# Shaping a minibinder against a nicotinate-nucleotide adenylyltransferase

A lysine on one of the target's helices offers a binder two kinds of chemistry at once: polar groups for hydrogen bonds, and a long hydrocarbon stem for nonpolar side chains to lean on. The target is a probable nicotinate-nucleotide adenylyltransferase from Actinomycetes, and the binder is a helical protein of 69 residues. All structures and binding effects here are computed, and none has been checked by experiment.

Target sequence: MGVMGGTFDPIHYGHLVAASEVADLFDLDEVVFVPSGQPWQKGRQVSAAEHRYLMTVIATASNPRFSVSRVDIDRGGPTYTKDTLADLHALHPDSELYFTTGADALASIMSWQGWEELFELARFVGVSRPGYELRNEHITSLLGQLAKDALTLVEIPALAISSTDCRQRAEQSRPLWYLMPDGVVQYVSKCRLYCGACDAGARSTTSLAAGNGL

Starting binder: QLSEPEKQFISLMRLILSEIKKNGYPNFNLEEARHIFKGLTKIFPEDFDDDEYDDLYEAFMEEVEEVLQ

Predicted starting complex, target first:
């Protein structure tokens, strides 16, 4: 079972391609997407966890290998990978977990107290796109310290799509079509997420703004 | 006679359920439907009284039954 953790604000084809490629490379039967339940960050509007969850449901609906879990959202508070993996192990005790993350995040993982425990909970897959130089002494040292197959680095076909760029485009009233599935584009529009029109007036939809407190 | 929050709820639920119905998860079931309904109601935390909530749940479950056929 693959595990794709992320904020998904919004989810886009970059996320879906990474999940699909990891599932293919490791012959995985399923990839579970786990939207984070992290608290709102001050100084940046983060869409409510339920919006990010529903967009992820829409984005993954067409792939029979993809599913979405609420474990991080329903737990509440800051999201920690250890808690995510523990909850998924409890729900799927017979599944081996393959946690997918950007290889940049792995370069800093050894600075965490107790980081070895994460590798006992799942096999890790570090993904990179062409053009990133991710091999360094920290990654080489990490590979030398871990058990066989505890960490695998893979290069995947990468799209130049990021959630930050998607949010900036929406704020500028630029099109989102073909950066994410059509249903997600429609969801963003219907909920007025990342809305550029917010500068022209107050957001009047109280229920749609509940997640960010604005 | 639907309020603006009720219209928005129905619009979102139809978008979500139509995407599932096209090529939905092979394991789409009542538990997943309840999770989606939970998500929808939490987007509108103060907009519905008990009667409105019950009407929206009934409308939601009617469409879920069509997806599960």
């Amino acid at each position: 079972m693959g595990v794709m953790g992320g904020t998904f604000d919004p989810i886009h084809y970059g996320h879906l391609v990474a999940a699909s490629e990891v599932a293919d490379l490791f012959d995985l039967d399923e990839v579970v997407f786990v939207p984070s339940g992290q608290p709102w960050q001050k100084g940046r509007q983060v869409s409510a966890a339920e919006h990010r969850y529903l967009m992820t449901v829409i984005a993954t609906a067409s792939n029979p290998r993809f599913s979405v879990s609420r474990v991080d959202i329903d737990r509440g508070g800051p999201t920690y990978t250890k808690d995510t993996l523990a909850d998924l192990h409890a729900l799927h005790p017979d599944s081996e977990l393959y946690f997918t993350t950007g290889a940049d995040a792995l370069a800093s993982i050894m600075s965490w107290q107790g980081w070895e425990e994460l590798f006992e909970l799942a096999r890790f897959v570090g993904v990179s796109r062409p053009g990133y130089e991710l091999r360094n002494e920290h990654i080489t040292s990490l590979l030398g310290q871990l058990a066989k197959d505890a960490l695998t680095l893979v290069e995947i076909p990468a799209l130049a799509i990021s959630s930050t760029d998607c949010r900036q485009r929406a704020e500028q009233s630029r099109p989102l079509w073909y950066l994410m599935p059509d249903g997600v584009v429609q969801y963003v529009s219907k909920c007025r997420l990342y809305c550029g029109a917010c500068d022209a007036g107050a957001r009047s939809t109280t229920s749609l703004a509940a997640g960010n407190g604005l | 006679q639907l309020s603006e929050p009720e219209k928005q709820f129905i619009s979102l639920m139809r978008l979500i359920l139509s995407e599932i119905k096209k090529n939905g998860y092979p394991n789409f079931n009542l538990e997943e439907a309840r999770h989606i309904f939970k998500g929808l109601t939490k987007i509108f935390p103060e907009d519905f009284d008990d009667d409105e909530y019950d009407d929206l749940y009934e409308a939601f479950m009617e469409e879920v039954e069509e997806v599960l056929q």

That lysine is K190. On binder helix 1, Q8 and S11 hydrogen-bond to it, while L12, L15 and I16 cover a patch that includes target L54, I58, Y187 and K190 itself. Binder helix 2 runs past target L54 and the charged residues E50 and R70, and the loop between the two helices meets target A61 and P64.

Each trial applies several swaps to the reference, meaning the best design so far. Swaps always name binder residues.

## The nonpolar face of helices 1 and 2

Trial 1 makes L12→K and I36→F, and the result is a large predicted loss. In the reference, L12 lies against target Y187, K190 and C191, and I36 touches target V57. The variant cannot be placed reliably on the target. A charge in a nonpolar patch beside another lysine is a plausible cause, though the bulkier ring at 36 may contribute.

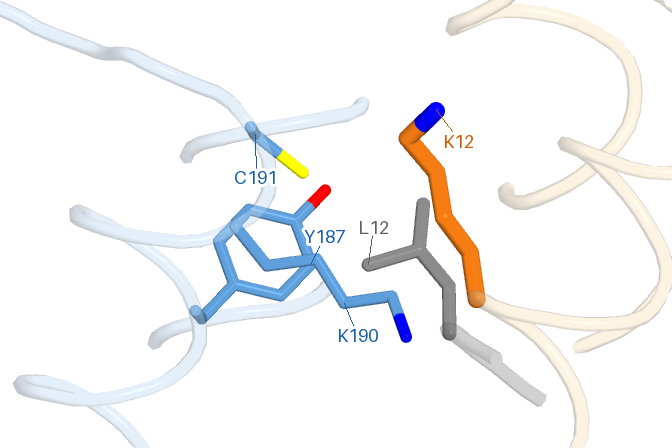
L12→K beside target Y187, K190 and C191, with the old side chain in gray, the new one in orange and target residues in blue. Dashes in these pictures mark polar contacts in a single prediction; the text follows the consensus of the predictions, so the two can differ.

In trial 2, L12→M, L15→A and L40→I are predicted to weaken binding greatly. M12 only grazes the target, and A15 keeps target K190 but no longer reaches I58, Q186 or Y187. I40 still meets target L54. All three replacements are nonpolar, which suggests that this face also needs a particular size and shape.

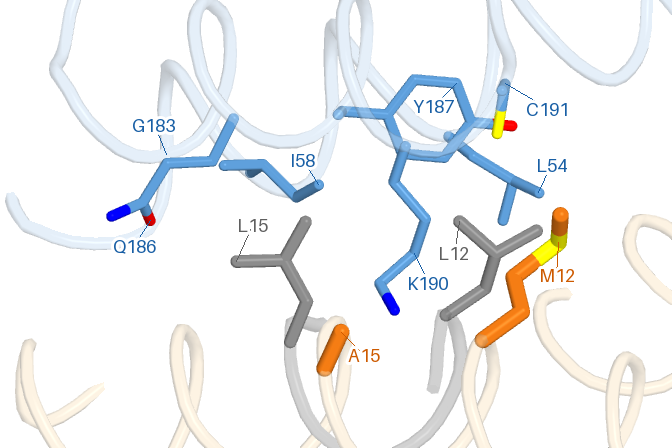
L12→M and L15→A with target I58, Q186, Y187, K190 and C191.

Trial 3 pairs I20→V with P45→L, and the predicted effect is neutral, so the reference stays. Valine at 20 brushes target V57 and A61 as lightly as isoleucine does, and loop position 45 gives up only a faint touch on target S207.

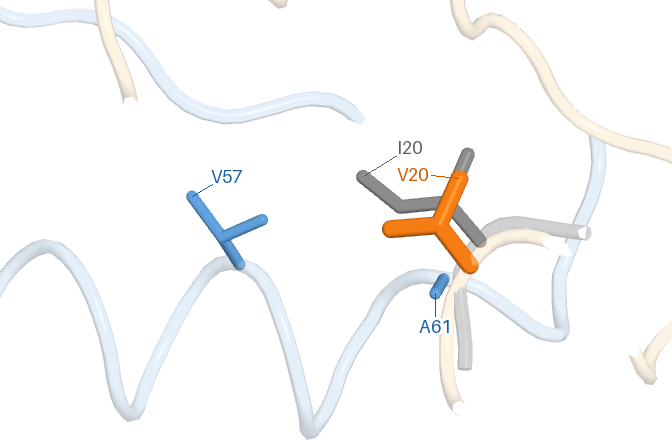
I20→V near target V57 and A61.

## The polar rim

With H35→N and V67→I, the design in trial 4 is expected to be a stronger binder. Position 35, on helix 2, rests against target R70 before and after, while binder position 67, on helix 3, has no lasting contact in either form. The contacts do not explain the gain. Both swaps enter the reference.

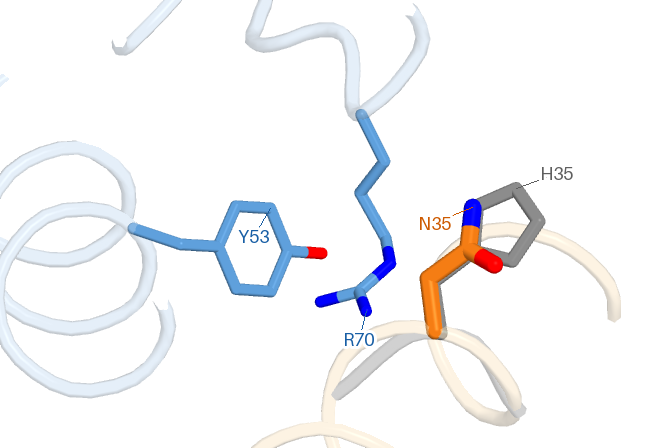
H35→N beside target Y53 and R70.

Trial 5 tries E19→K and Y25→H, leaving predicted binding about the same. On helix 1, position 19 trades packing against target I58 and G183 for a salt bridge to target D182. In the loop, H25 loses the tyrosine's contact with target A61. The changes may offset each other, and neither is kept.

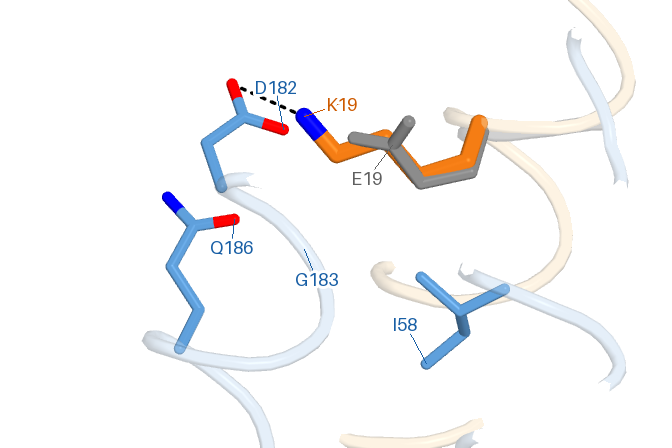
E19→K among target I58, D182, G183 and Q186.

## The patch around target L54 and Y187

Trial 6 combines L40→K, I43→V and D47→N, with a strongly negative predicted effect. In the reference, L40 and I43 of helix 2 both cover target L54, and I43 also meets target H51, whereas loop residue D47 has no steady partner. No dependable complex emerges for the variant. Putting a lysine against the target's leucine is a likely cost, since charged groups resist losing their surrounding water.

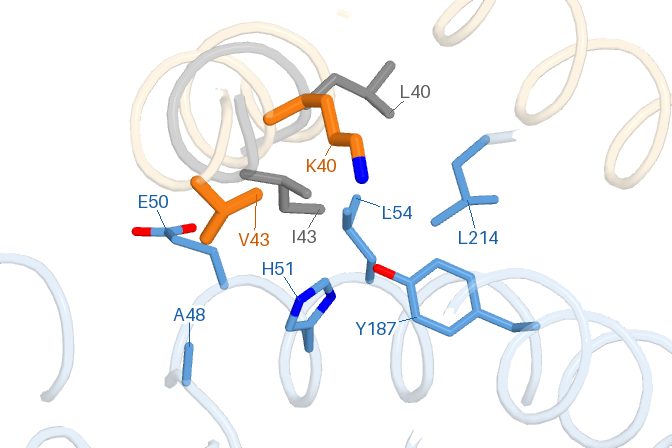
I43→V and L40→K near target E50, H51, L54 and Y187.

L12→Y, L15→W, N23→T and G39→M make trial 7 far inferior by the score. The swaps replace both leucines on target Y187, an asparagine on target A61 and S62, and a glycine that skims target E50, L54 and R70. The new binding arrangement is too uncertain to read. Three positions grow considerably, so crowding is a reasonable guess.

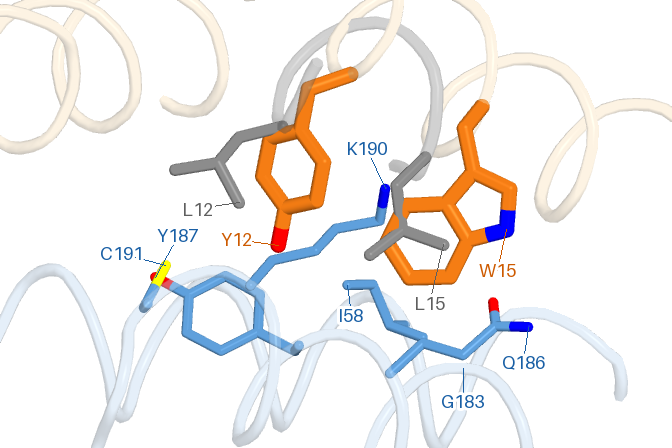
L15→W and L12→Y with target I58, Q186, Y187 and K190.

Trial 8 introduces L12→T, E19→L and I36→L, and is expected to give a much weaker binder. The short, polar T12 hardly reaches target Y187 and K190, and L36 makes only glancing contacts, although L19 keeps target I58. Unchanged binder residues suffer too: L15 loses target I58 and K190, and N23 loses target A61. Helix 1 appears to sit less snugly overall.

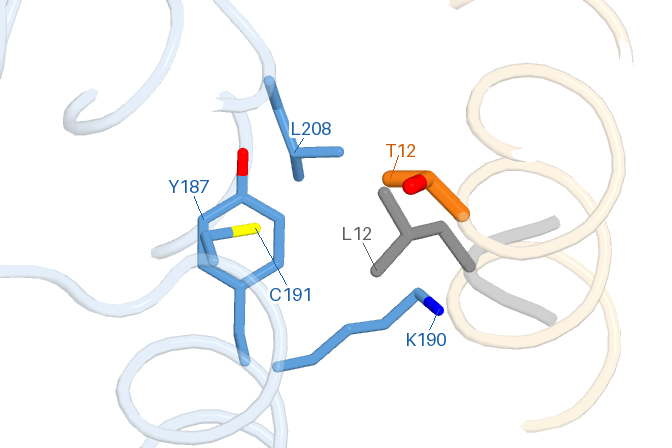
L12→T beside target Y187, K190 and C191.

## Helix 2 near target E50 and R70, and the flanking loops

The swaps in trial 9 are N23→H, N35→E and G39→E, and they bring a predicted loss. H23 retains target A61 and S62. Both glutamates form salt bridges with target R70, and E39 gains packing, but it also lies close to the negative target E50. Meanwhile binder K38 loses its salt bridge to target D74, and I36 shifts from target V57 to L54. Repulsion and displaced contacts may outweigh the new charge pairs.

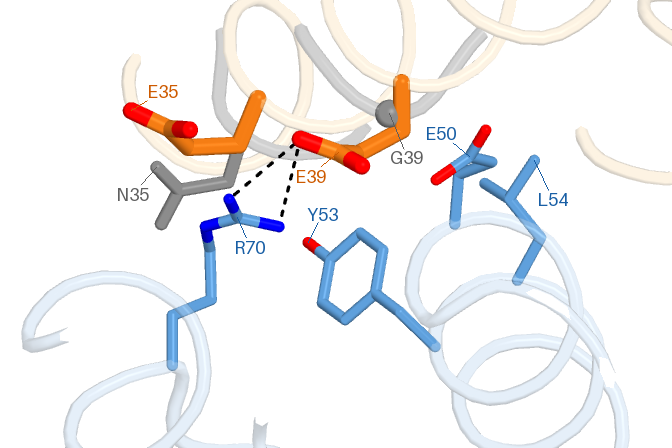
G39→E and N35→E with target E50, Y53, L54 and R70.

Trial 10 makes P5→R, N27→T, K38→L and F44→V, and the predicted effect is negative. Leucine at 38 removes a positive charge from beside target R70, but gives up most of that contact along with the salt bridge to target D74. T27 loses a faint touch on target P64. Positions 5 and 44 make no steady contact, so any effect of theirs is presumably indirect.

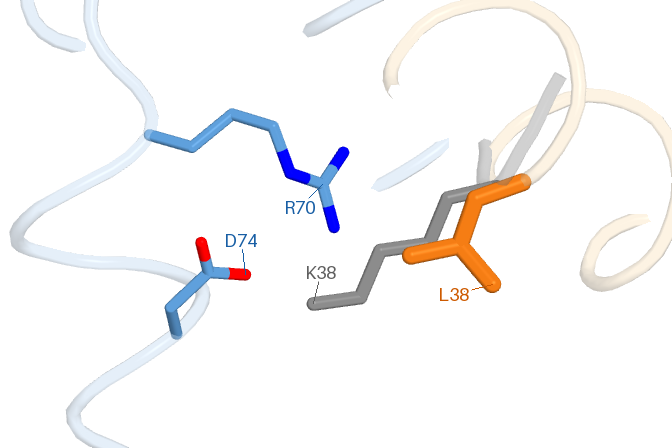
K38→L near target R70 and D74.

In trial 11, N27→H, G39→A, F44→M and D47→E are predicted to strengthen binding. H27 hydrogen-bonds to the backbone of target P64 and rests on target S67. The methyl group of A39 settles against target E50, Y53 and L54, apparently filling space that glycine leaves open without adding a charge. M44 and E47 have no steady target partners.

Nearby, binder N35 gains target Y53, K42 forms a salt bridge with target E50, I36 moves from target V57 to L54, and K38 stops packing against target R70. Positions 27 and 39 are the likeliest contributors, though their shares cannot be separated. All four swaps are carried forward.

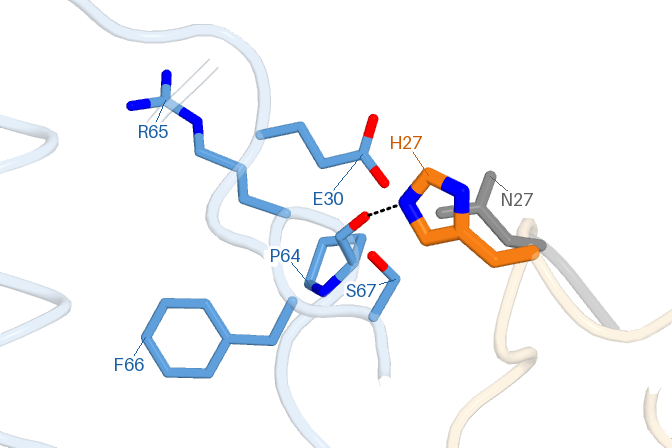
N27→H beside target E30, P64, F66 and S67.

Trial 12, with E19→N and A39→D, is inferior by the score. N19 firms up a light contact with target I58. D39 bridges to target R70, but loses alanine's packing on target Y53 and brings a negative charge near target E50. As with glutamate in trial 9, an acid here seems unable to reach the arginine without also meeting a like charge.

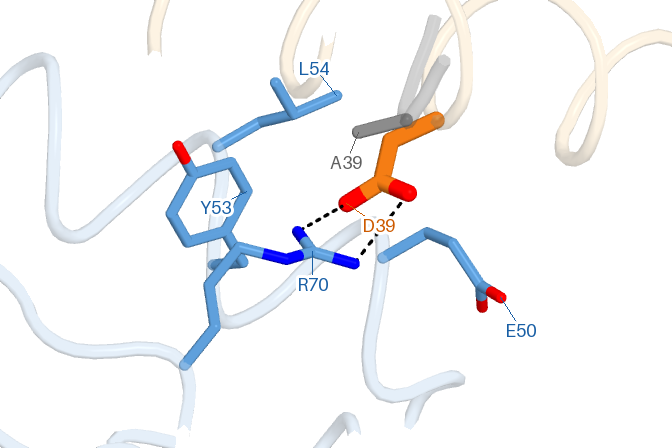
A39→D among target E50, Y53, L54 and R70.

## From target K190 across to L54

Trial 13 applies L15→F, I20→A, N23→Q and L40→F, for a large predicted loss. F15 stays on target Y187 and K190 but exchanges I58 for G183, and F40 no longer holds target L54. A20 remains marginal, and Q23 keeps target S62 but not A61. Binder I16 and E19 gain some packing, yet S11 loses its hydrogen bond, and N35 and I36 lose target Y53 and L54, respectively. The rigid rings may keep the helices from seating as they do with leucine.

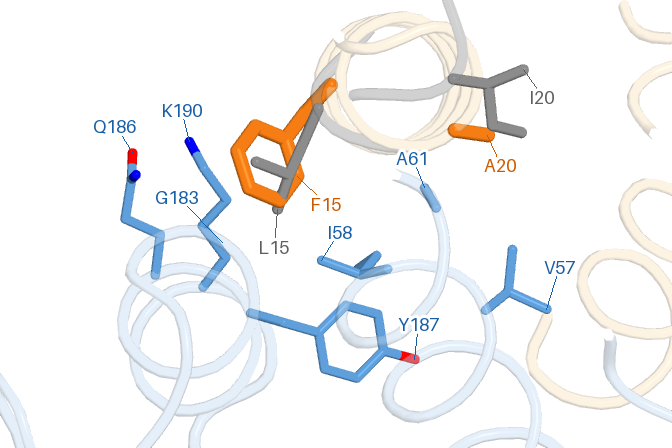
L15→F and I20→A with target V57, I58, A61, Y187 and K190.

Q8→D, S11→N, E19→D and I43→V, in trial 14, are predicted to weaken binding sharply. The hydrogen bonds from positions 8 and 11 to target K190 disappear, and binder L12, L15 and N23 each lose some packing. D19 remains a light contact, while V43 keeps target E50 and H51 and adds L54. The damage therefore seems to center on helix 1, whose polar contacts may help align its leucines.

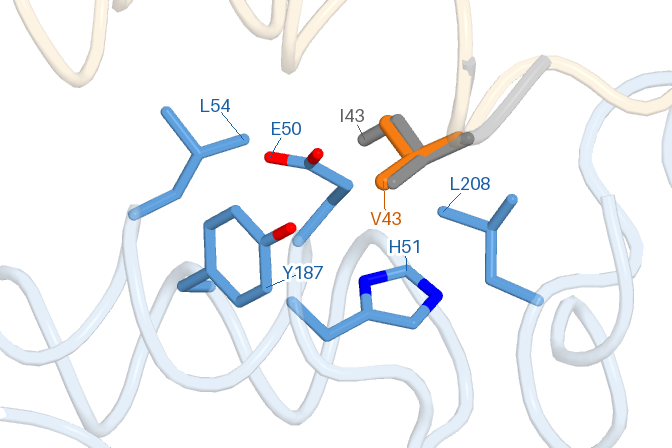
I43→V beside target E50, H51 and L54.

Trial 15 carries N23→S, A39→V and L40→D, and the predicted effect is strongly negative. S23 gains a hydrogen bond to the backbone of target A61, and V39 keeps alanine's partners. D40, however, leaves target L54, and binder N35 loses target Y53. Replacing a nonpolar contact with an acid is the most evident liability, though valine's extra bulk could also matter.

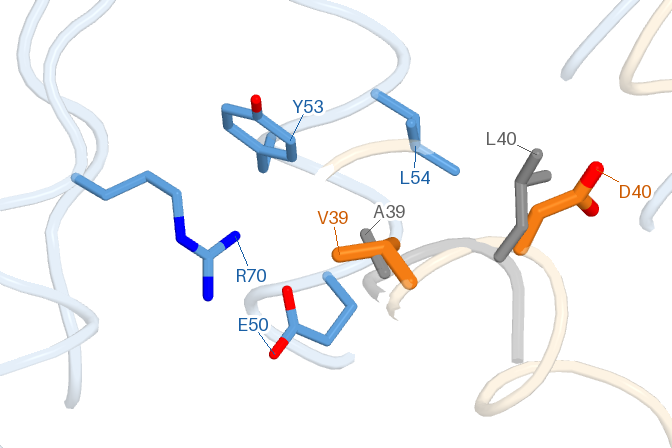
A39→V and L40→D with target E50, Y53, L54 and R70.

After L12→F, I16→D and A39→L, the design in trial 16 is expected to be a far weaker binder. The model finds no trustworthy placement, so only the old contacts can guide an explanation. I16 normally covers target L54 and I58, poor neighbors for aspartate. Larger side chains at 12 and 39 may also crowd target Y187 and Y53, respectively.

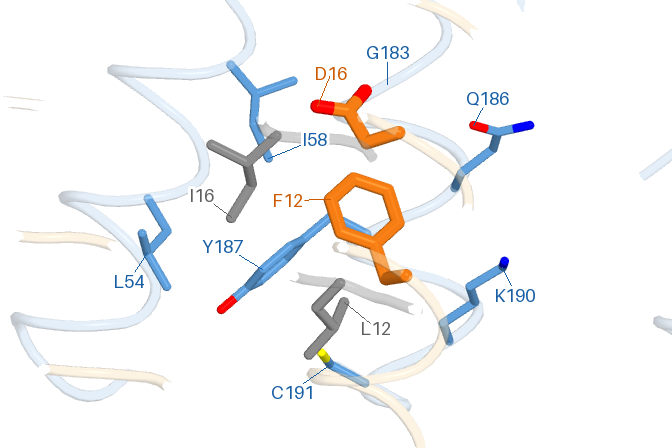
L12→F and I16→D near target L54, I58, Y187 and K190.

## The end of helix 1 and the loop near target A61

Trial 17 brings S18→G, N23→Y and Y25→W, and yields a predicted gain. G18, like the serine before it, has no steady target contact, and Y23 keeps target A61 and S62. W25 preserves the tyrosine's contact with target A61 and its hydrogen bond to the backbone of target F66, while extending onto target V57, S67 and V68. Binder I20 now rests on target V57, and E32 hydrogen-bonds to target Y53. Tryptophan's broader ring is an attractive explanation, although it is not tested alone. All three swaps join the reference.

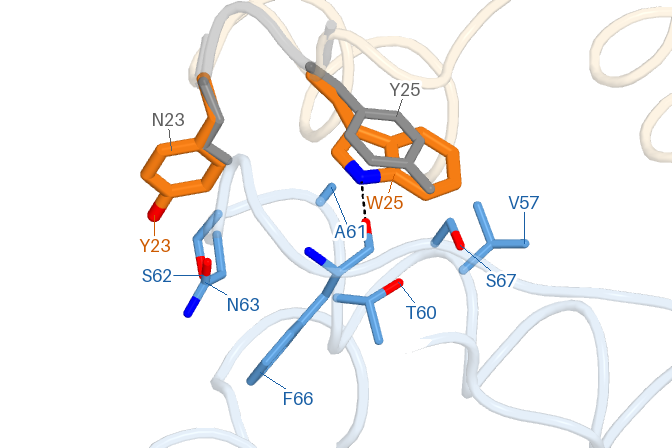
Y25→W and N23→Y with target V57, A61, S62, F66 and S67.

## The contacts at target K190 and E50

Trial 18 makes Q8→L, L12→W, A39→S and K42→A, which together are predicted to weaken binding. L8 loses the hydrogen bond to the backbone of target K190, and W12 keeps target K190 and C191 but leaves Y187. S39 retains alanine's packing and adds hydrogen bonds to target E50 and R70. A42 gives up the salt bridge to target E50, and although its own repulsion with target R70 is gone, binder K38 now approaches that arginine. The new hydrogen bonds apparently do not repay these losses.

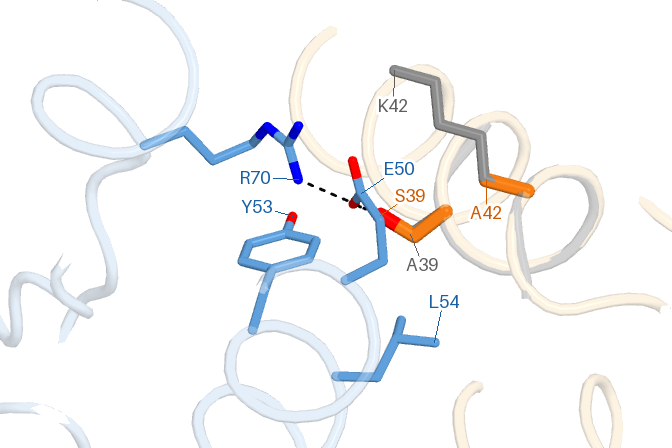
A39→S and K42→A beside target E50, Y53, L54 and R70.

## The whole interface

The best design overall comes from trial 17. It is far superior to the start by the score, and its interface is modeled with confidence. It carries H35→N and V67→I from trial 4; N27→H, G39→A, F44→M and D47→E from trial 11; and S18→G, N23→Y and Y25→W from trial 17.

Final binder: QLSEPEKQFISLMRLILGEIKKYGWPHFNLEEARNIFKALTKIMPEEFDDDEYDDLYEAFMEEVEEILQ

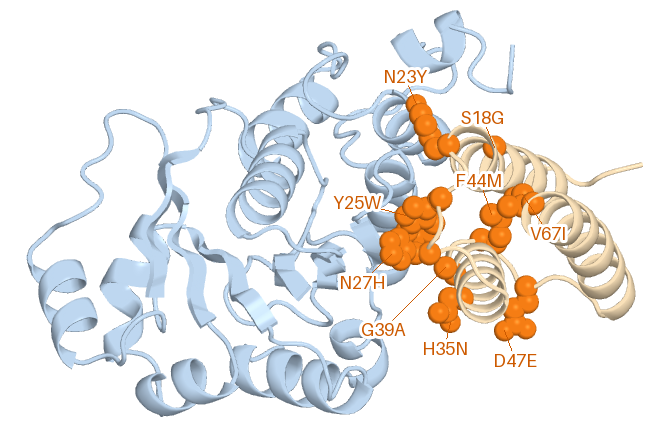
The final complex, with the target in pale blue, the binder in pale orange and side chains that differ from the start as orange spheres.

Because every trial combines swaps, preferences at single positions are inferences. The predictions favor an aliphatic core of binder L12, L15, I16, I36, L40 and I43, spread over the target surface around L54, I58 and Y187. At one edge, they favor polar Q8 and S11, which hydrogen-bond to target K190. On helix 2, they favor a small, uncharged alanine at 39, with N35 against target Y53 and R70 and with K42 paired to target E50. In the loop, they favor aromatic side chains, W25 and H27, at positions that combine packing with hydrogen bonds to the target's backbone.

The predictions disfavor designs that put charges, bulky rings or much shorter side chains into the core, or that give up the hydrogen bonds to target K190. They also disfavor an acid at binder position 39, where a salt bridge to target R70 comes with a close approach to target E50.